Student: The target is 7,8-dihydroneopterin aldolase from Actinomycetes: MSTGRTAGAGSPAGGGGPGAPRRGLDRIALRGVRARGRHGVLAHEREGGQWFVVDVVLELDTAPAAATDDLALTADYGAVARAVVGLVEGEPVALVETLAERVAALCLAQGPVQAVEVTVHKPQAPVDVPFEDVAVTVRRTRG

The starting minibinder is: SEEEFLKKASEIKKKYDEAWKKFKKENPDKLEKEKKELPADSPSPIRNKFIIPQAEALIAAYEAYRAAQQ

Modelled complex:
Amino acid sequence: MSTGRTAGAGSPAGGGGPGAPRRGLDRIALRGVRARGRHGVLAHEREGGQWFVVDVVLELDTAPAAATDDLALTADYGAVARAVVGLVEGEPVALVETLAERVAALCLAQGPVQAVEVTVHKPQAPVDVPFEDVAVTVRRTRG
Amino acid sequence: SEEEFLKKASEIKKKYDEAWKKFKKENPDKLEKEKKELPADSPSPIRNKFIIPQAEALIAAYEAYRAAQQ
């Protein structure tokens, strides 16, 4: 004999209320976006430029897009990649940290994206010892 | 507000995406010529005239939103 059913008392709209278990976001990774830029403080950096590599991990819930096969419900990582190249090639900044912040801001302007992790690599940094890479990683959330 | 930010970001993306689409339709010869003159996988200076202003506008919109949260 059925004792009842759970009707009308569903979860509040929106997920992730205070005290709720944290739901994992899905990730879209865009790795190895490579462009020349003039970021840095030294004259040869500003005049000759150097290679930068940017990795981006976009955090979002991909289930709505997957359920409907709807491109509008996910992140346009092609557009992100092209914009990252444009930022790296564009107006120079002194710090890699500043470049990473600008990339993060760009990514968080994608409607479905709730968080982003940005890594900016500067393998030709003017460090006077042998090394393979220098990188700065930031993680930023929209809210 | 976040809602205002997302609306503005969507408007910025639409504006520049439509401008780029119109340019491609109206100027296929310029784009083909550029493609032949650039090394493979090179960024497009012509397309960057649409990409870079869009990126800067999106960054400015986000920064205004973040400042308003203080």
């Amino acid at each position: 004999m059925s004792t009842g059913r759970t009707a009308g008392a569903g979860s509040p709209a929106g997920g992730g209320g205070p005290g709720a278990p944290r739901r994992g976001l899905d990730r879209i990774a865009l790795r190895g976006v490579r462009a020349r830029g003039r970021h840095g403080v030294l004259a040869h950096e500003r005049e000759g430029g150097q290679w930068f590599v940017v990795d981006v991990v976009l955090e979002l819930d991909t289930a709505p897009a997957a359920a409907t096969d709807d491109l509008a419900l996910t992140a346009d990582y092609g557009a992100v990649a092209r914009a990252v190249v444009g930022l790296v090639e564009g107006e120079p900044v002194a710090l890699v940290e500043t470049l990473a912040e600008r990339v993060a801001a760009l990514c968080l302007a994608q409607g479905p994206v709730q968080a982003v992790e940005v890594t900016v690599h500067k393998p030709q940094a003017p460090v006077d010892v042998p090394f393979e890479d220098v990188a700065v990683t930031v993680r930023r959330t929209r809210g | 507000s976040e809602e205002e930010f997302l609306k503005k970001a969507s408007e910025i993306k639409k504006k520049y995406d439509e401008a780029w689409k119109k340019f491609k339709k109206e100027n296929p010869d310029k784009l083909e010529k550029e493609k032949k003159e650039l090394p493979a996988d090179s960024p497009s200076p012509i397309r960057n005239k649409f990409i870079i202003p869009q990126a800067e506008a999106l960054i400015a919109a986000y920064e205004a939103y973040r400042a308003a949260q203080q």

Tutor: The structures here are models, so every effect on binding is a prediction, not a measurement.

Student: What does p.Glu2Ile do to the binder?

Tutor: It gives a large predicted loss. Glu2, in the binder's first helix, rests against target Arg142 and forms a salt bridge with it. With isoleucine, no reliable complex emerges, which suggests that the charge pairing helps anchor the binder.

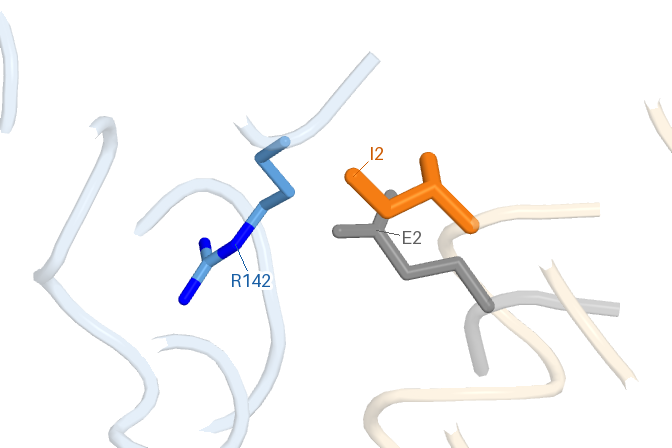
p.Glu2Ile beside target Arg142, with the old side chain gray, the new one orange and target residues blue. These views use one predicted model apiece and draw its polar contacts as dashes; the text follows the consensus of the predictions, so the two can differ.

Student: And p.Leu58Phe + p.Tyr62Glu, in the third helix?

Tutor: Predicted affinity falls sharply. Binder Leu58 lies against target Ala109, and Tyr62 covers target Ala105 and Leu108. The variant's placement is uncertain. Glutamate seems a poor cover for that nonpolar patch, but the bulkier phenylalanine could also be responsible.

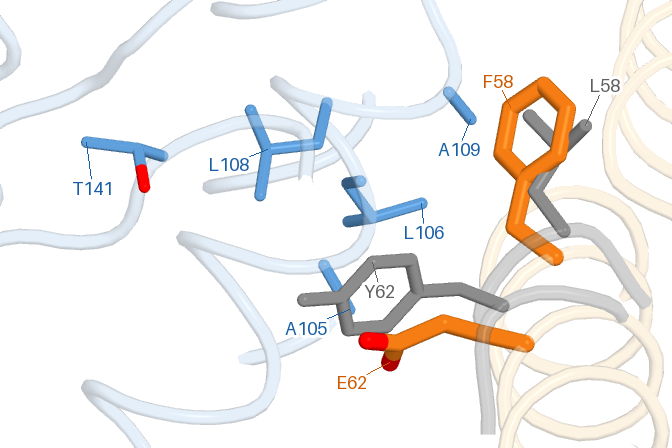
p.Leu58Phe + p.Tyr62Glu near target Ala105, Leu108 and Ala109.

Student: How about p.Glu2Trp + p.Ile52Asn + p.Ala55Met + p.Leu58Val?

Tutor: Predicted binding is greatly reduced. The variant gives up the salt bridge to target Arg142 and alters the side chains meeting target Gly86, Leu87 and Ala109. It has no dependable docking, and the edits' effects cannot be separated.

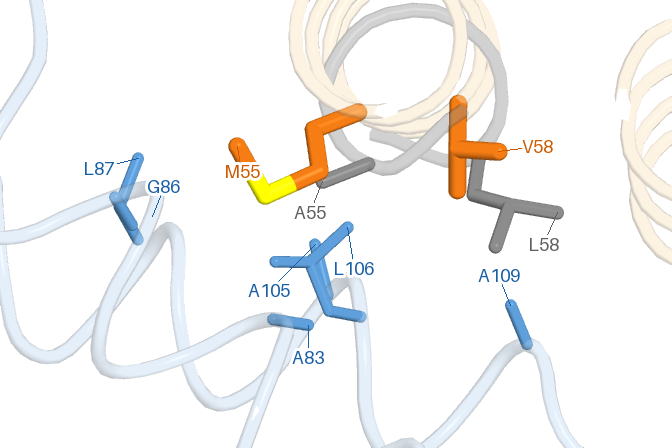
p.Ala55Met and p.Leu58Val near target Gly86, Leu87 and Ala109.

Student: What happens with p.Ile51Glu + p.Glu56Trp + p.Ile59Tyr + p.Gln69Ile?

Tutor: It scores far below the parent sequence. Binder Ile51 sits against target Arg82 and Ala83, and Ile59 nestles among target Leu87, Arg102, Ala105 and Leu106. Glu56 and Gln69 only graze the target. Charge at 51 or bulk at 59 might spoil the fit, though the modeled complex is too uncertain to tell.

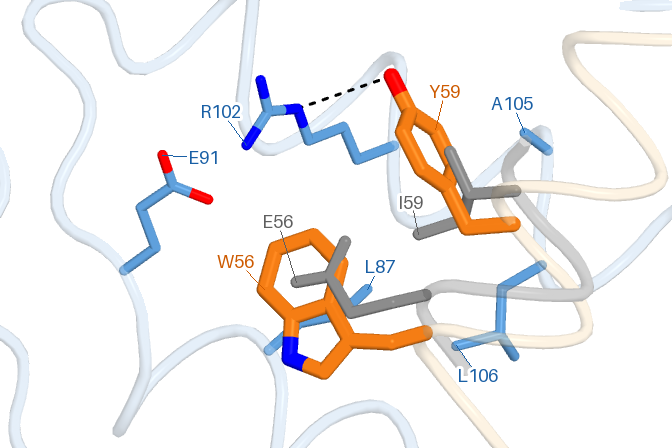
p.Ile59Tyr and p.Glu56Trp near target Leu87, Arg102, Ala105 and Leu106.

Student: And p.Arg47Ile + p.Ile51Leu + p.Glu56Met + p.Leu58Lys?

Tutor: The predicted effect is strongly negative. Binder Arg47 leans on target Arg82 despite their shared positive charge. Any relief from removing that repulsion fails to rescue this combination, which has no trustworthy bound arrangement.

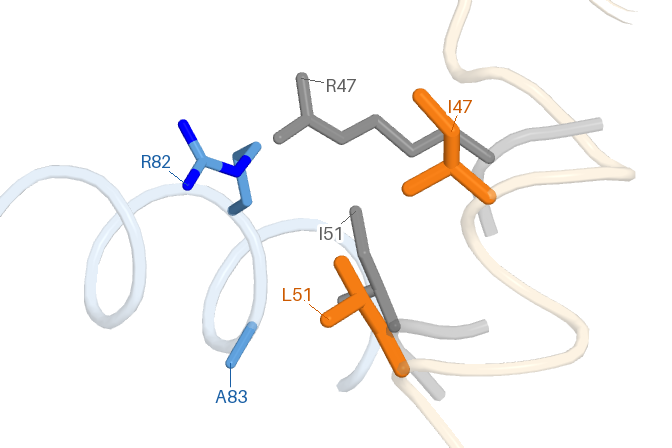
p.Ile51Leu and p.Arg47Ile beside target Arg82 and Ala83.

Student: What about p.Glu2Leu + p.Pro43Lys + p.Leu58Ile + p.Tyr62Arg?

Tutor: That brings a large predicted loss, with no clear binding mode. Binder Pro43, in a loop, normally touches target Val85 and Glu89. Lysine might complement that glutamate, but the variant also removes Glu2's charge and Tyr62's ring, and either could be costly.

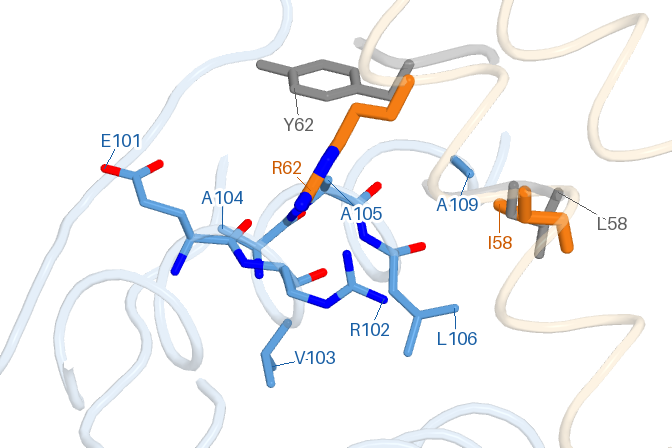
p.Tyr62Arg and p.Leu58Ile, overlaid on the parent's pose, near target Ala105, Leu106 and Ala109.

Student: How does p.Leu6Arg + p.Lys13Arg + p.Ala55Gly + p.Glu56Gln fare?

Tutor: Predicted affinity falls steeply, and the binder cannot be placed reliably. Its Leu6 touches target Arg142, so arginine there could be repelled. Its Lys13 hydrogen bonds to the backbone of target Ala109, while glycine at 55 removes the methyl facing target Leu87 and may loosen the helix. None of these explanations is isolated.

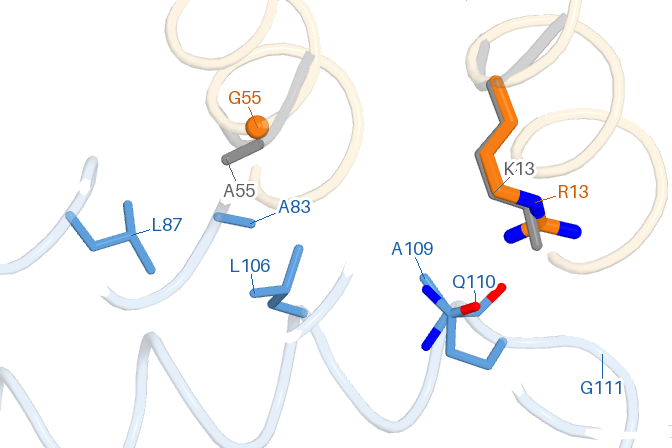
p.Lys13Arg and p.Ala55Gly, overlaid on the parent's pose, near target Leu87, Ala109 and Gln110.

Student: And p.Ala9Ile + p.Lys30Glu?

Tutor: Predicted binding is improved, and this becomes the parent sequence. Binder Ala9 only brushes target Ala109, whereas isoleucine reaches far enough to sit against it. Position 30, in the second helix, has no stable target contact either way, so the added packing is the likelier cause, though unproven.

Other contacts shift too. Binder Phe5 leaves target Ala109, Pro43 leaves target Val85, and Lys13 trades its backbone hydrogen bond for one to target Gln110.

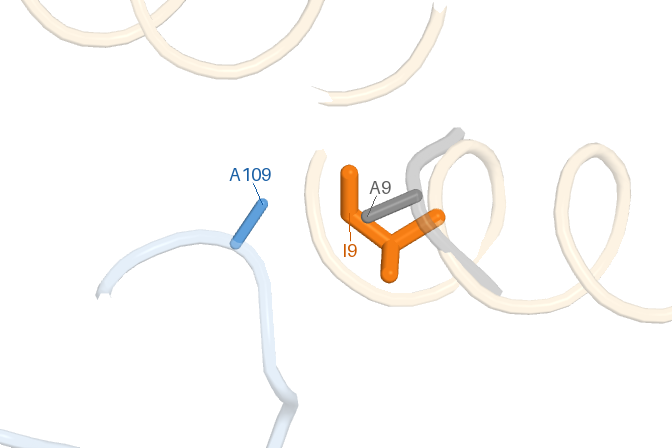
p.Ala9Ile beside target Ala109.

Student: What does p.Glu2Met + p.Ala55Glu + p.Glu56Tyr + p.Tyr65Gln do?

Tutor: It scores far below the new parent and lacks a credible docking. Binder Glu2 and Tyr65 both engage target Arg142, and Glu56 now forms a salt bridge with target Arg102. All are replaced, while a charge arrives where Ala55 meets target Leu87, leaving several plausible causes.

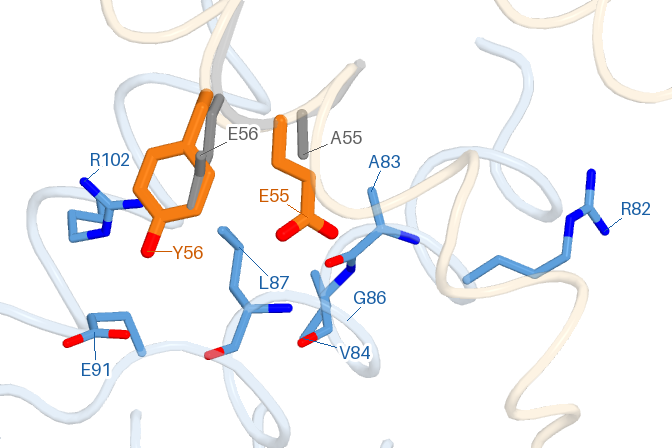
p.Ala55Glu and p.Glu56Tyr, overlaid on the parent's pose, near target Leu87 and Arg102.

Student: What about p.Glu56Leu alone?

Tutor: Predicted binding is essentially unchanged, so the parent stays. The salt bridge to target Arg102 disappears, and leucine only skims target Leu87. That charge pair appears dispensable, perhaps because water competes for it.

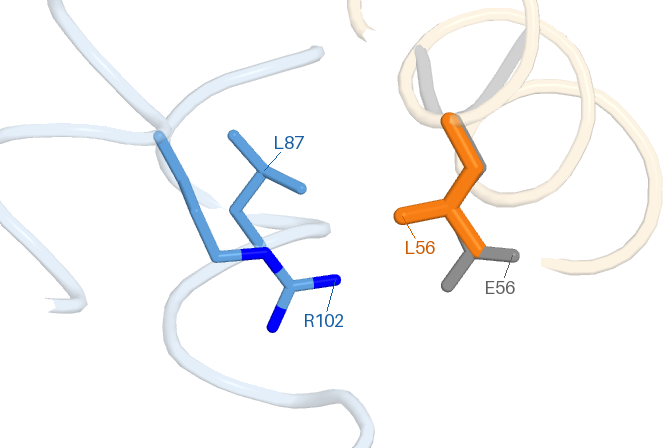
p.Glu56Leu near target Leu87 and Arg102.

Student: And p.Glu2Asp + p.Lys13Arg, which keeps both charges?

Tutor: The predicted effect is negative. The shorter aspartate no longer holds target Arg142. Arginine at binder position 13 loses the hydrogen bond to target Gln110, making only glancing contact with it, Asp76 and Gly111. Reach and shape seem to matter beyond charge, although either edit could account for the result.

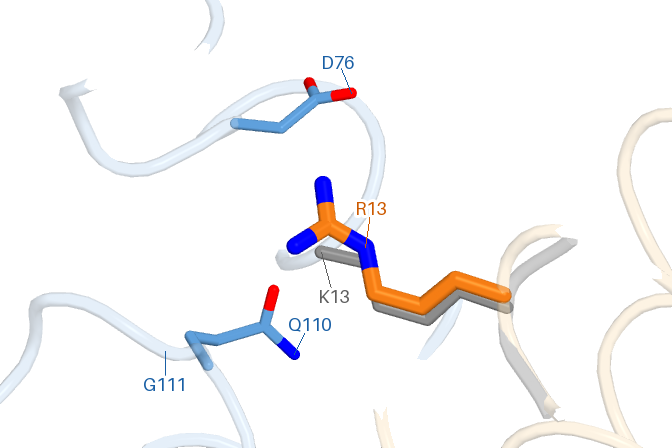
p.Lys13Arg near target Asp76, Gln110 and Gly111.

Student: How does p.Tyr65Ile fare?

Tutor: Predicted affinity falls a long way. Binder Tyr65 lies against target Arg142, but isoleucine makes no lasting target contact, and Phe5's return to target Ala109 does not compensate. A long, flat aromatic side chain probably suits the arginine better than a short, branched one.

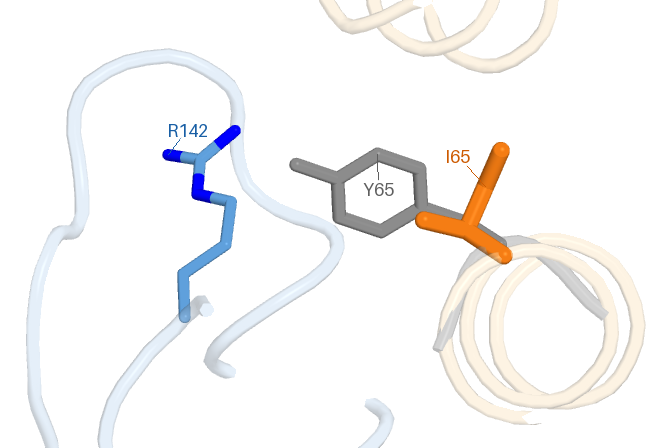
p.Tyr65Ile beside target Arg142.

Student: And p.Leu58Gln?

Tutor: It scores about level with the parent, which is retained. Binder Leu58 now rests against target Leu106. Glutamine keeps that contact and adds a hydrogen bond to target Gln110, while binder Phe5 regains target Ala109. The new bond may simply offset the cost of burying a polar group.

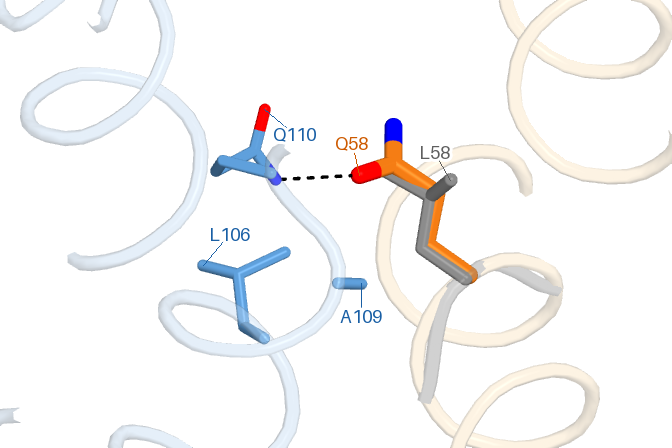
p.Leu58Gln near target Leu106, Ala109 and Gln110.

Student: What happens with p.Lys13Asn + p.Lys24Ala + p.Ile51Thr + p.Ile59Ala?

Tutor: Predicted binding is much reduced, and the complex is poorly defined. Alanine at binder position 59 would leave a gap among target Leu87, Arg102, Ala105 and Leu106. Yet the partners of target Gln110, Arg82 and Ala83 also shrink, so the cause is unresolved. Binder Lys24 has no consistent contact to lose.

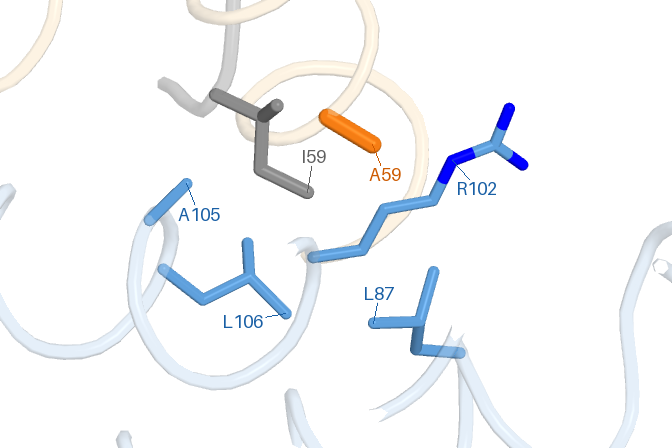
p.Ile59Ala near target Leu87, Arg102, Ala105 and Leu106.

Student: What about p.Ala55Ile?

Tutor: It gives a large predicted loss. Binder Ala55 touches target Leu87, and isoleucine also reaches target Ala83, Gly86 and Leu106. However, binder Glu56 loses target Arg102, and Leu58 loses target Leu106. The extra bulk probably wedges the helices apart, so more contact at one position can mean a poorer overall fit.

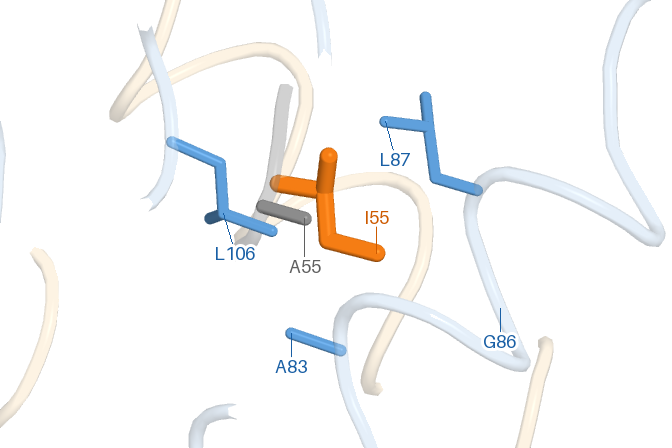
p.Ala55Ile among target Ala83, Gly86, Leu87 and Leu106.

Student: And p.Pro43Ser?

Tutor: Predicted affinity rises, making this the parent sequence. Proline merely rests against target Glu89, whereas serine hydrogen bonds to it. A small donor seems well matched to that carboxylate. Binder Phe5 also regains target Ala109, and Leu6 meets target Gly111, so a wider adjustment may contribute.

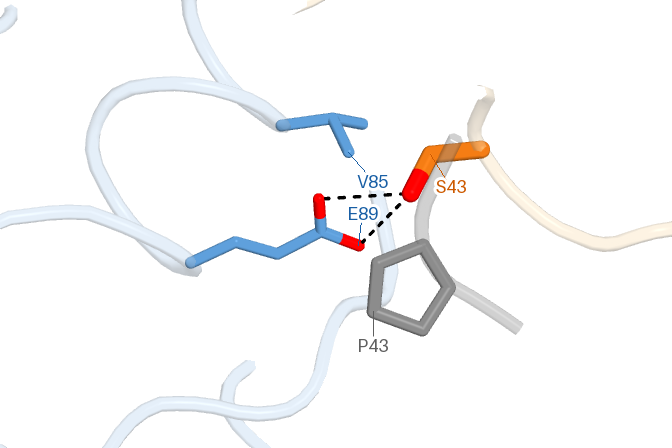
p.Pro43Ser near target Val85 and Glu89.

Student: What does p.Arg66Val do?

Tutor: The predicted effect is neutral, and the edit is not kept. Binder Arg66 only grazes target Thr141, Arg142 and Gly143, and valine has no steady partner. Binder Leu58 gains target Ala109 as Leu6 loses target Gly111. The arginine seems to contribute little.

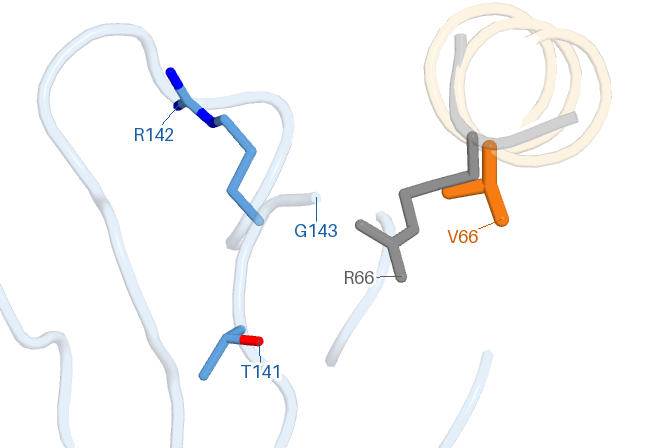
p.Arg66Val near target Thr141, Arg142 and Gly143.

Student: How about p.Lys21Glu + p.Asp29Glu?

Tutor: Predicted binding is about the same, so the parent stands. Neither binder position engages the target before or after. Binder Ala55's contact with target Leu87 drops away, without an evident cost.

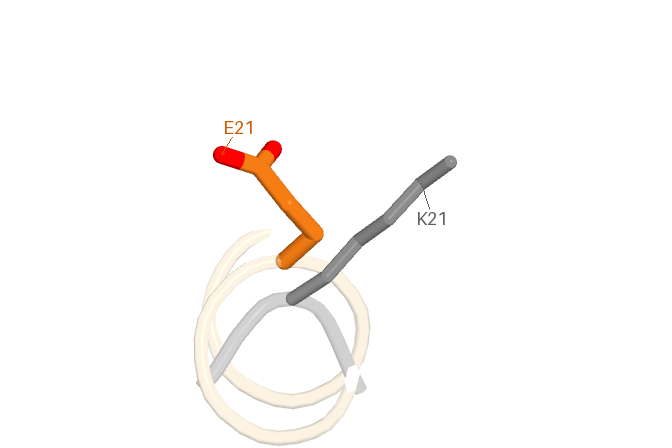
p.Lys21Glu, with no target residue close enough to be drawn.

Student: And p.Ile9Thr + p.Ser10Glu + p.Lys21Glu + p.Arg66Glu?

Tutor: This gives a predicted gain, and the edits are carried forward. Threonine, branched like isoleucine, preserves the contact with target Ala109, which binder Leu58 now also touches. None of the new glutamates holds the target. Extra negative charge might suit the target's arginines, but the contacts do not explain the gain or single out an edit.

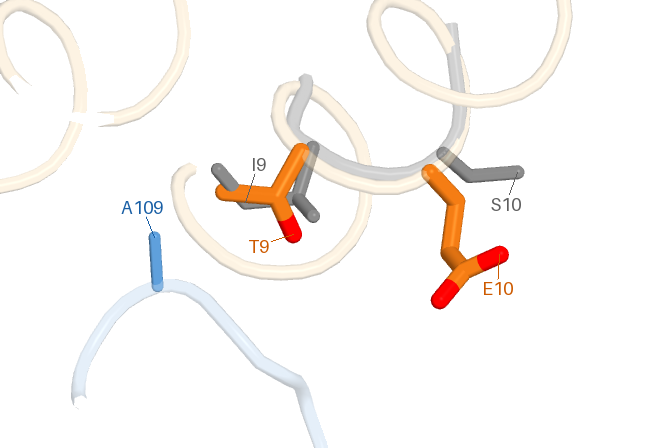
p.Ile9Thr and p.Ser10Glu with target Ala109.

Student: Which design comes out best overall?

Tutor: That last variant, which scores far above the start and has a confidently modeled interface. It carries p.Ala9Thr + p.Ser10Glu + p.Lys21Glu + p.Lys30Glu + p.Pro43Ser + p.Arg66Glu.

Its sequence is: SEEEFLKKTEEIKKKYDEAWEKFKKENPDELEKEKKELPADSSSPIRNKFIIPQAEALIAAYEAYEAAQQ

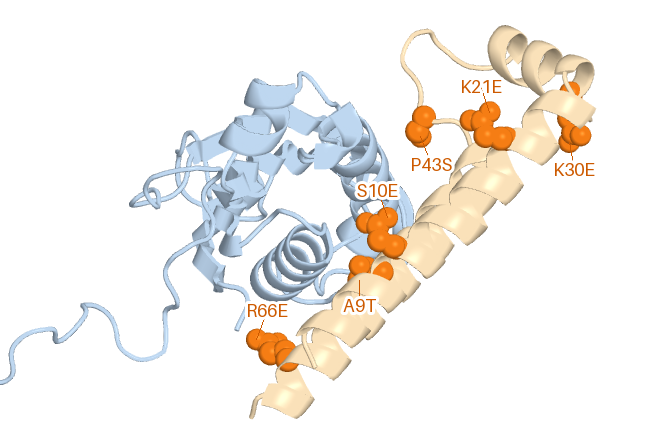
The final complex, with the target pale blue, the binder pale orange and side chains that differ from the start as orange spheres.

Student: So what does this target want from a binder?

Tutor: The predictions favor a close, largely nonpolar fit between the binder's third helix and the target helices bearing Leu87 and Leu106. Binder Ile51, Ile52, Ala55, Leu58, Ile59 and Tyr62 form that face. Position 55 appears to need a small side chain, while 58 also tolerates glutamine. The isoleucines and Tyr62 change only in combinations, so their individual requirements are less certain.

At target Arg142, the models favor glutamate at binder position 2 and an aromatic ring at 65, with Phe5 and Tyr62 alongside. Target Glu89 is served by hydrogen bonds from binder Ser43 and Asn48. Target Ala109 seems to suit a branched side chain at binder position 9, while 56 and 66 tolerate some substitution.

The predictions argue against removing the charge at 2, adding bulk at 55, losing the ring at 65, or replacing several side chains of the central face at once.